# Nanobody variants against Coil containing protein

The target was Coil containing protein, with this sequence: MATEIKGESMIKVDLQKAKALAHGVRRAKRTEKFAPLDIKATIPGEAVEAENQRQVIRETDQAAQLLIDDAVDVDELKQTLNSL

The starting nanobody, numbered sequentially along its chain, was: EVQLVESGGGVVQPGRSLRLSCAASGFTADNYYDHWVRQAPGKGLEWIGNISKGGSTNYNPSLKSLVTISRDDSTNTLYLQMNSLRAEDTAIYYCAREDVYYDSSSGYDDFDFYWGKGTLVTVSS

Predicted complex (target, then binder):
């Protein structure tokens, strides 16, 4: 009844922490992108385009969230964050 | 050798404030972000926020009004100020470093993540 530590279990532990950081980075990038669009949304003649751009950001963010949740290693997390 | 050491945890009463510290040493990256993350008993990891090398902060929207992240560059110390603490803020609090460097072979940034061992905060009356 020997307890063996395998690289796969250590990778999974590190991956959960890496995912938590990746989601934080994802949220920060979304907030930065929304800030100027929130301003444009108050300007007549710019609001429709600003909302269209917000929607693209929401869709990109939602896709990134799924990719981070489904990532099997840190390299996949890095690839997703670089796409943002 | 790189190192992150959290301190300042302990037992506090609800409604009080607490400041956590994270001493960083040995890091040499030209660009980086410092993060706070917490894990309450029986729950997953929750990102609190970060601060860039240049001092720009970003926060988890659900915690934004309760926390402030700062860093003293002369001592390489990261801080988390928490106000109006509640029982649900009981958690192990971790600091983390995200070193960022440009990888010329890929044309993209690369990242290294480092974690402290955590400091326990218990909010109990």

All structures and binding outcomes described here were computed predictions, and none was measured in an experiment.

## The CDR3 loop

The first variant made two replacements in the binder's CDR3 loop, Tyr108→Trp/Asp112→Pro. The starting design served as the reference, the best design so far, but it could not be placed reliably on the target, so neither old residue had assignable contacts. The pair was predicted to diminish binding. The variant's placement was also uncertain, leaving no contacts to explain the loss, and neither replacement could be singled out.

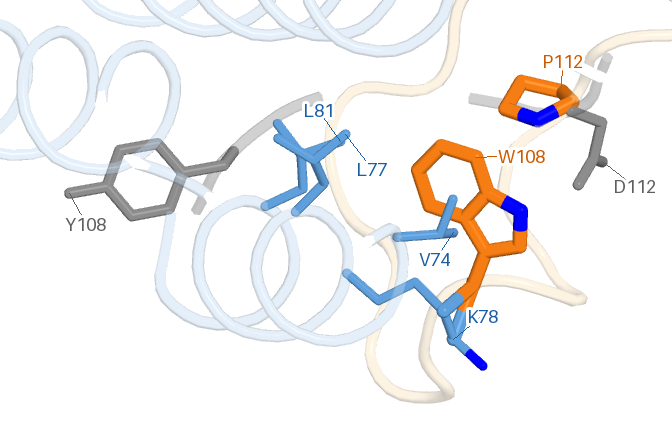
Tyr108→Trp/Asp112→Pro with the old binder laid onto the new pose, showing old side chains in gray, new ones in orange and target Val74, Leu77, Lys78 and Leu81 in blue. Here and below, any dashes link polar atoms that lie close in one sampled model; only those that persist from model to model count as bonds in the text.

Tyr108→Asn exchanged the same tyrosine, its partners still unknown, for a small polar amide. Predicted binding was essentially unchanged, and the starting design stayed the reference. The variant found no dependable position on the target either.

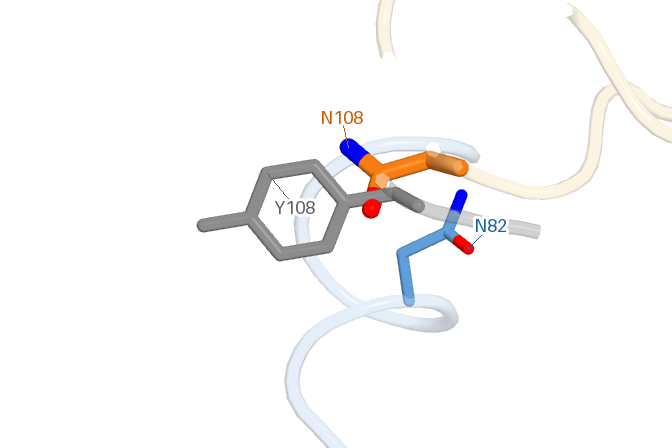
Tyr108→Asn in the binder, with target Asn82.

Next door, Asp109→Lys reversed the charge of another binder residue without defined contacts. This made little difference to predicted binding and was not kept. The complex remained uncertain, but the result suggested that removing the negative charge was not enough to help.

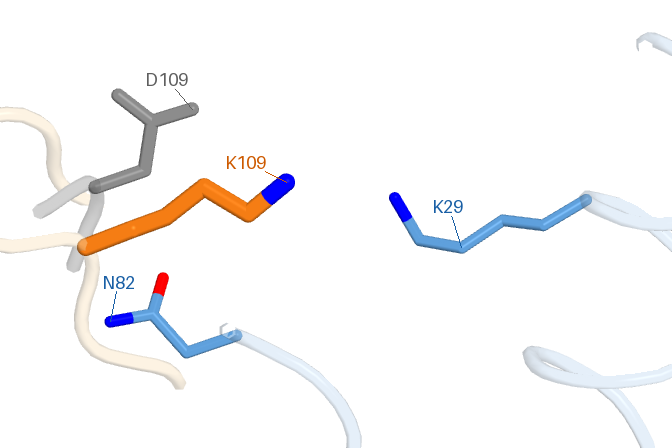
Asp109→Lys in the binder, with target Lys29 and Asn82.

Asp110→Tyr put an aromatic ring in place of the following aspartate, whose partners were likewise unresolved. The variant was predicted to bind worse than the reference. The carboxylate may have been useful, although neither structure was reliable enough to show how.

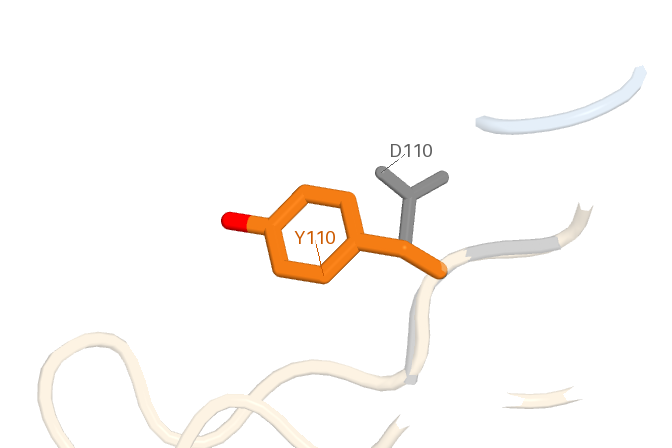
Asp110→Tyr with the old binder laid onto the new pose and no target residue near enough to be drawn.

Asp109→Tyr made the same exchange one position earlier, again with no known contacts for the aspartate. Predicted binding improved, and this variant became the reference. The binder now had a defined position, in which Tyr109 formed a backbone hydrogen bond with target Asn82. Such a bond need not involve the ring, so the benefit may have been indirect: tyrosine perhaps favored a loop shape that aspartate and lysine did not.

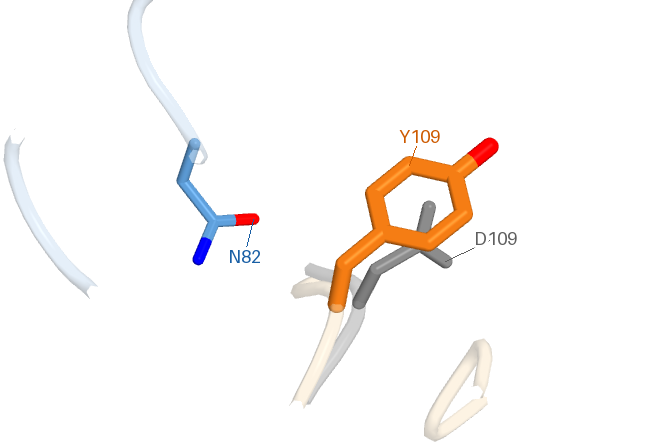
Asp109→Tyr in the binder, with target Asn82.

Phe111→Val shortened a CDR3 residue that lay against target Lys78 and Leu81 and made a backbone hydrogen bond with Lys78. The replacement was predicted to diminish binding greatly. The variant could no longer be placed with confidence. Valine is also hydrophobic, but it probably lacked the reach to cover the leucine and the hydrocarbon stem of the lysine.

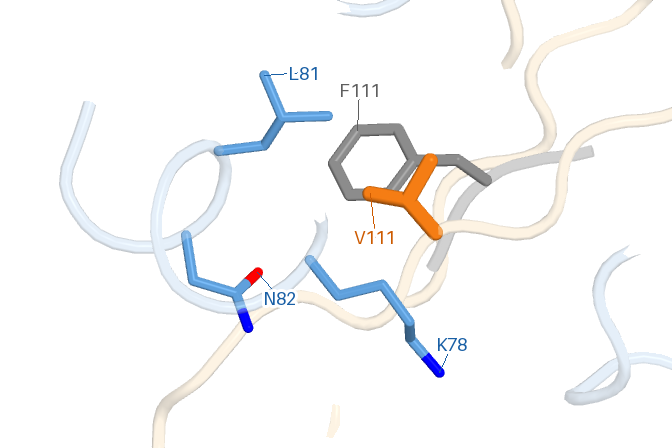
Phe111→Val in the binder, with target Lys78, Leu81 and Asn82.

In the reference, binder Tyr108 rested against target Asn82, while binder Phe113 sat among target Ala18, Leu21 and Val74. Tyr108→Asp/Phe113→Ile changed both. Predicted binding was sharply reduced, and no trustworthy arrangement of the complex remained. Taking a broad ring away from a nonpolar patch was a plausible cause, but so was adding negative charge to an already acidic loop, and the variant did not separate the two.

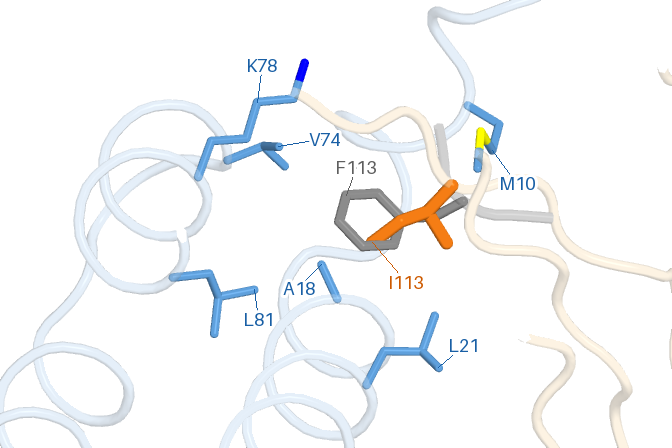
Phe113→Ile in the binder, with target residues including Ala18, Leu21, Val74 and Leu81.

Tyr108→Leu replaced the ring beside target Asn82 with a branched aliphatic side chain. The variant was predicted to bind about as well as the reference, which therefore kept its tyrosine. Leu108 leaned on the same asparagine, so this contact apparently needed neither an aromatic ring nor a hydroxyl. That agreed with the tolerance for asparagine at position 108 in the starting design.

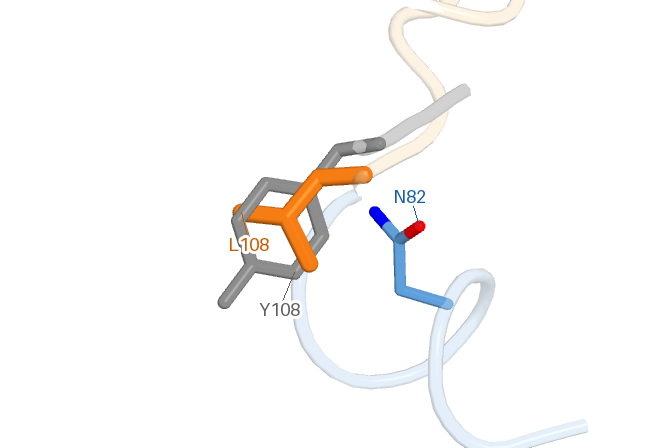
Tyr108→Leu in the binder, with target Asn82.

Tyr109→Ser/Asp110→Tyr altered two binder neighbors, the first with its backbone hydrogen bond to target Asn82 and the second in a salt bridge with target Lys78. This combination was predicted to bind far worse, and its position on the target became uncertain. Tyrosine cannot supply the negative charge of a salt bridge, which may also explain why Asp110→Tyr had hurt on its own. Giving up the ring at position 109 could have added to the loss.

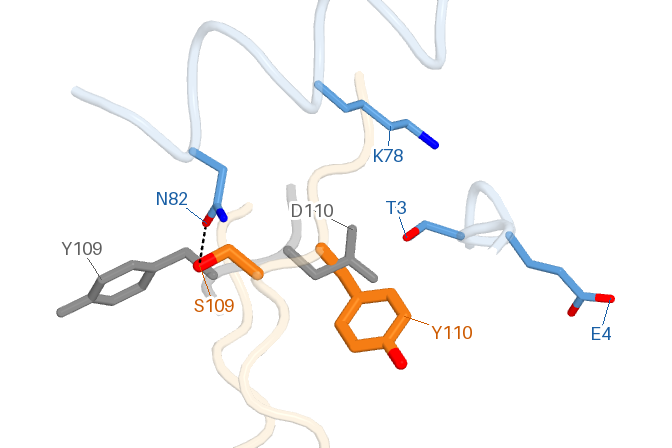
Tyr109→Ser/Asp110→Tyr in the binder, with target Thr3, Glu4, Lys78 and Asn82.

## CDR1, CDR2 and the helix they face

The reference still carried only Asp109→Tyr when Tyr33→Gln replaced a CDR1 ring that touched Val25 on a target helix. Predicted binding was reduced. Gln33 found no lasting partner, and other contacts disappeared too: binder His35 left target Gly24, binder Asn50 lost its hydrogen bond to the Gly24 backbone, and binder Asn58 lost its hydrogen bond to target Thr31. The tyrosine therefore seemed to help hold both loops against the helix.

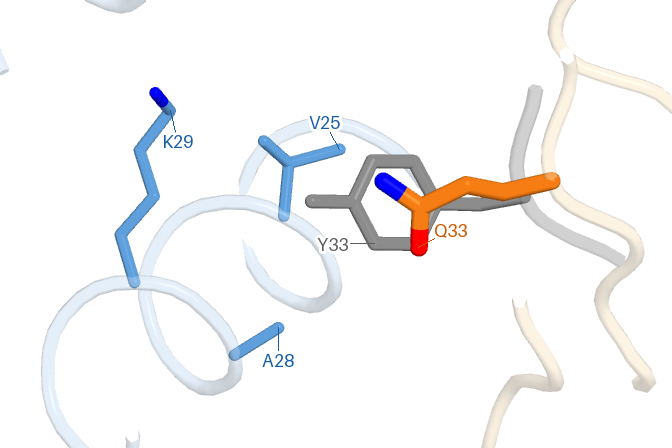
Tyr33→Gln in the binder, with target Val25, Ala28 and Lys29.

Tyr33→Trp put a larger ring system where the tyrosine met target Val25. This too was predicted to diminish binding, so Tyr33 stayed. The tryptophan only grazed target Glu32 and did not keep the Val25 contact. Together with the glutamine result, this suggested that the site favored a ring of tyrosine's size and shape, and that aromatic character alone was insufficient.

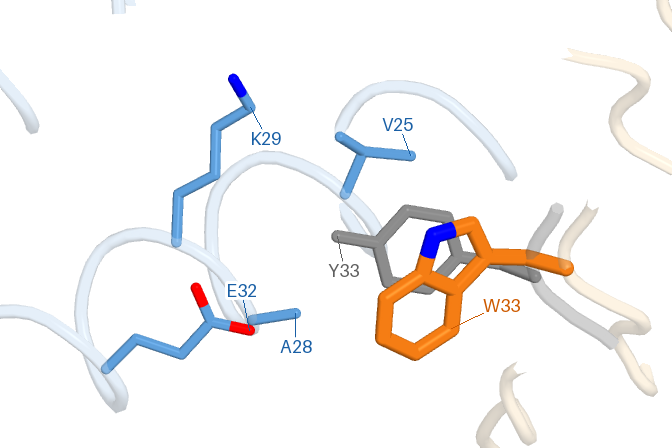
Tyr33→Trp in the binder, with target Val25, Ala28, Lys29 and Glu32.

Asn58→Val/Val100→Ile combined replacements in CDR2 and CDR3. Binder Asn58 had touched target Ala28 and hydrogen-bonded to target Thr31, whereas binder Val100 had no persistent contact with the target. The pair was predicted to boost binding, and both were carried into the new reference. Val58 nestled against target Arg27, Ala28 and Thr31, binder Tyr33 gained a contact with Ala28, and Ile100 still had no regular partner. Wider nonpolar packing may have outweighed a hydrogen bond for which water could compete. The contacts pointed toward position 58, but neither replacement was tested alone.

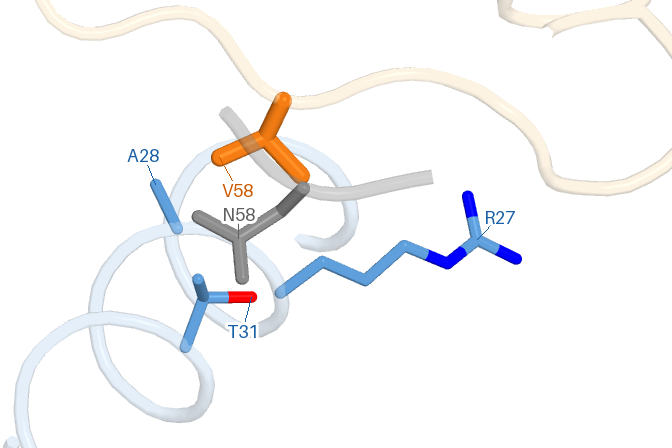
Asn58→Val in the binder, with target Arg27, Ala28 and Thr31.

## The loop bases and the adjoining CDR3 surface

At the base of CDR3, Ala96→Met lengthened a small side chain that sat against target Leu21. Predicted binding fell far below that of the reference. Met96 reached target Lys17 as well as Leu21, and the binder shifted. Its framework residues Leu45, Trp47 and Tyr94 gained contacts with target Ala20, Ala28 and Lys17, respectively. In exchange, binder Tyr33 lost target Val25 and Ala28, and binder His35 lost target Gly24. Methionine probably acted as a wedge that lifted CDR1 off the helix, a cost that the added contacts did not repay.

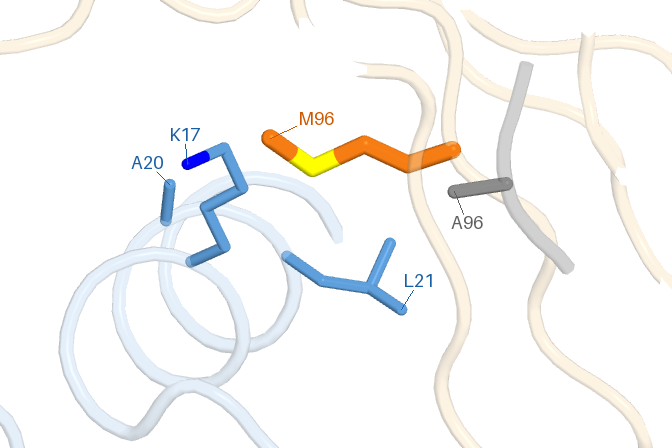
Ala96→Met in the binder, with target Lys17, Ala20 and Leu21.

Asn50→Asp changed the CDR2 residue that hydrogen-bonded to the backbone of target Gly24. Although the two side chains are almost the same shape, the variant was predicted to bind much worse. It had no reliable placement to inspect, but chemistry offered a likely reason. The amide of asparagine can donate a hydrogen bond to a backbone carbonyl, whereas charged aspartate cannot and is costly to remove from water.

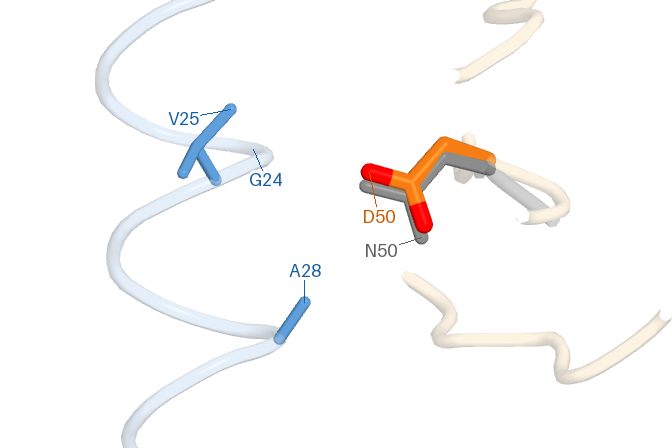
Asn50→Asp in the binder, with target Gly24, Val25 and Ala28.

Tyr109→Asp/Phe111→Val returned to the CDR3 residues that made backbone hydrogen bonds with target Asn82 and Lys78, the phenylalanine also covering Lys78 and Leu81. A large reduction in predicted binding followed, and the reference stood. The binder again lacked a well-defined position. Both replacements may have contributed, since aspartate had been less favorable than tyrosine at 109 and valine alone had been very damaging at 111.

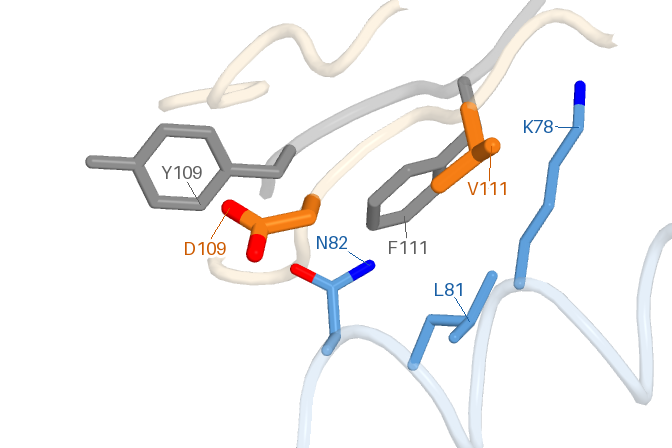
Tyr109→Asp/Phe111→Val with the variant laid onto the earlier design's pose, alongside target Lys78, Leu81 and Asn82.

Glu98→Val replaced a charged CDR3 residue that only brushed target Leu21, Ala22, Val25 and Leu81. It was predicted to boost binding greatly, and the variant became the reference. Val98 settled against Leu21 and Val25, and binder Tyr33 gained a hydrogen bond to target Glu32. The target residues around the glutamate had all been nonpolar, offering its charge no partner. A compact hydrophobic side chain probably removed the cost of burying that charge while fitting the surface more closely.

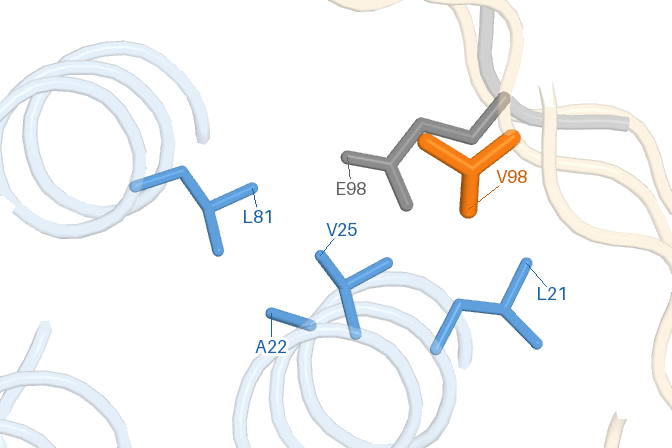
Glu98→Val in the binder, with target Leu21, Ala22, Val25 and Leu81.

## The whole interface

The best design of the series carried Asn58→Val/Glu98→Val/Val100→Ile/Asp109→Tyr. It was predicted to bind far better than the starting nanobody, and its interface was modelled with confidence.

Its sequence was: EVQLVESGGGVVQPGRSLRLSCAASGFTADNYYDHWVRQAPGKGLEWIGNISKGGSTVYNPSLKSLVTISRDDSTNTLYLQMNSLRAEDTAIYYCARVDIYYDSSSGYYDFDFYWGKGTLVTVSS

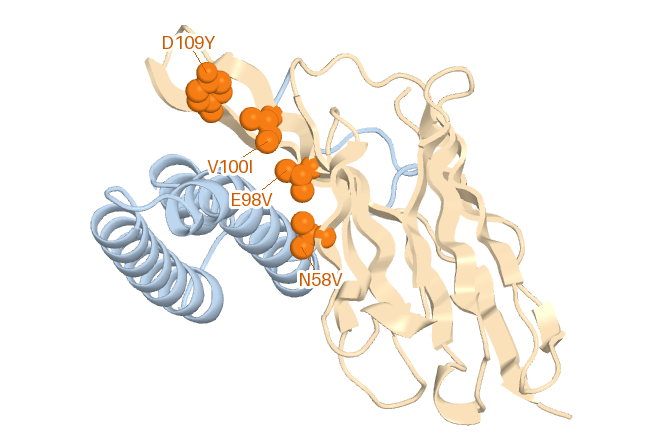
The whole final complex, with the target in pale blue, the binder in pale orange and the side chains that differ from the start as orange spheres.

The predictions favored a binder that covered the nonpolar helical surface around target Leu21 and Val25 with side chains of matching size. That meant a small alanine at binder position 96, a compact hydrophobic valine at 98 and a tyrosine at 33, which also reached target Ala28 and Glu32. Along the same helix, they favored a neutral hydrogen bond donor at 50, facing the backbone of target Gly24, and Val58 in combination with Ile100. Binder His35 and the framework residues Leu45, Trp47 and Trp115 completed this surface, though they were never varied.

Around target Lys78, Leu81 and Asn82, the predictions favored tyrosine at binder position 109, a negative charge at 110 and a phenylalanine ring at 111. Binder Phe113 bridged target Ala18 and Leu21 to Val74 and Leu81 and appeared worth keeping, although it was only replaced as part of a pair. Position 108 was more permissive.

The changes to avoid, by these predictions, were an acidic residue at 50 or 98, a long side chain at 96, glutamine or tryptophan at 33, and loss of the ring at 111 or the salt bridge at 110.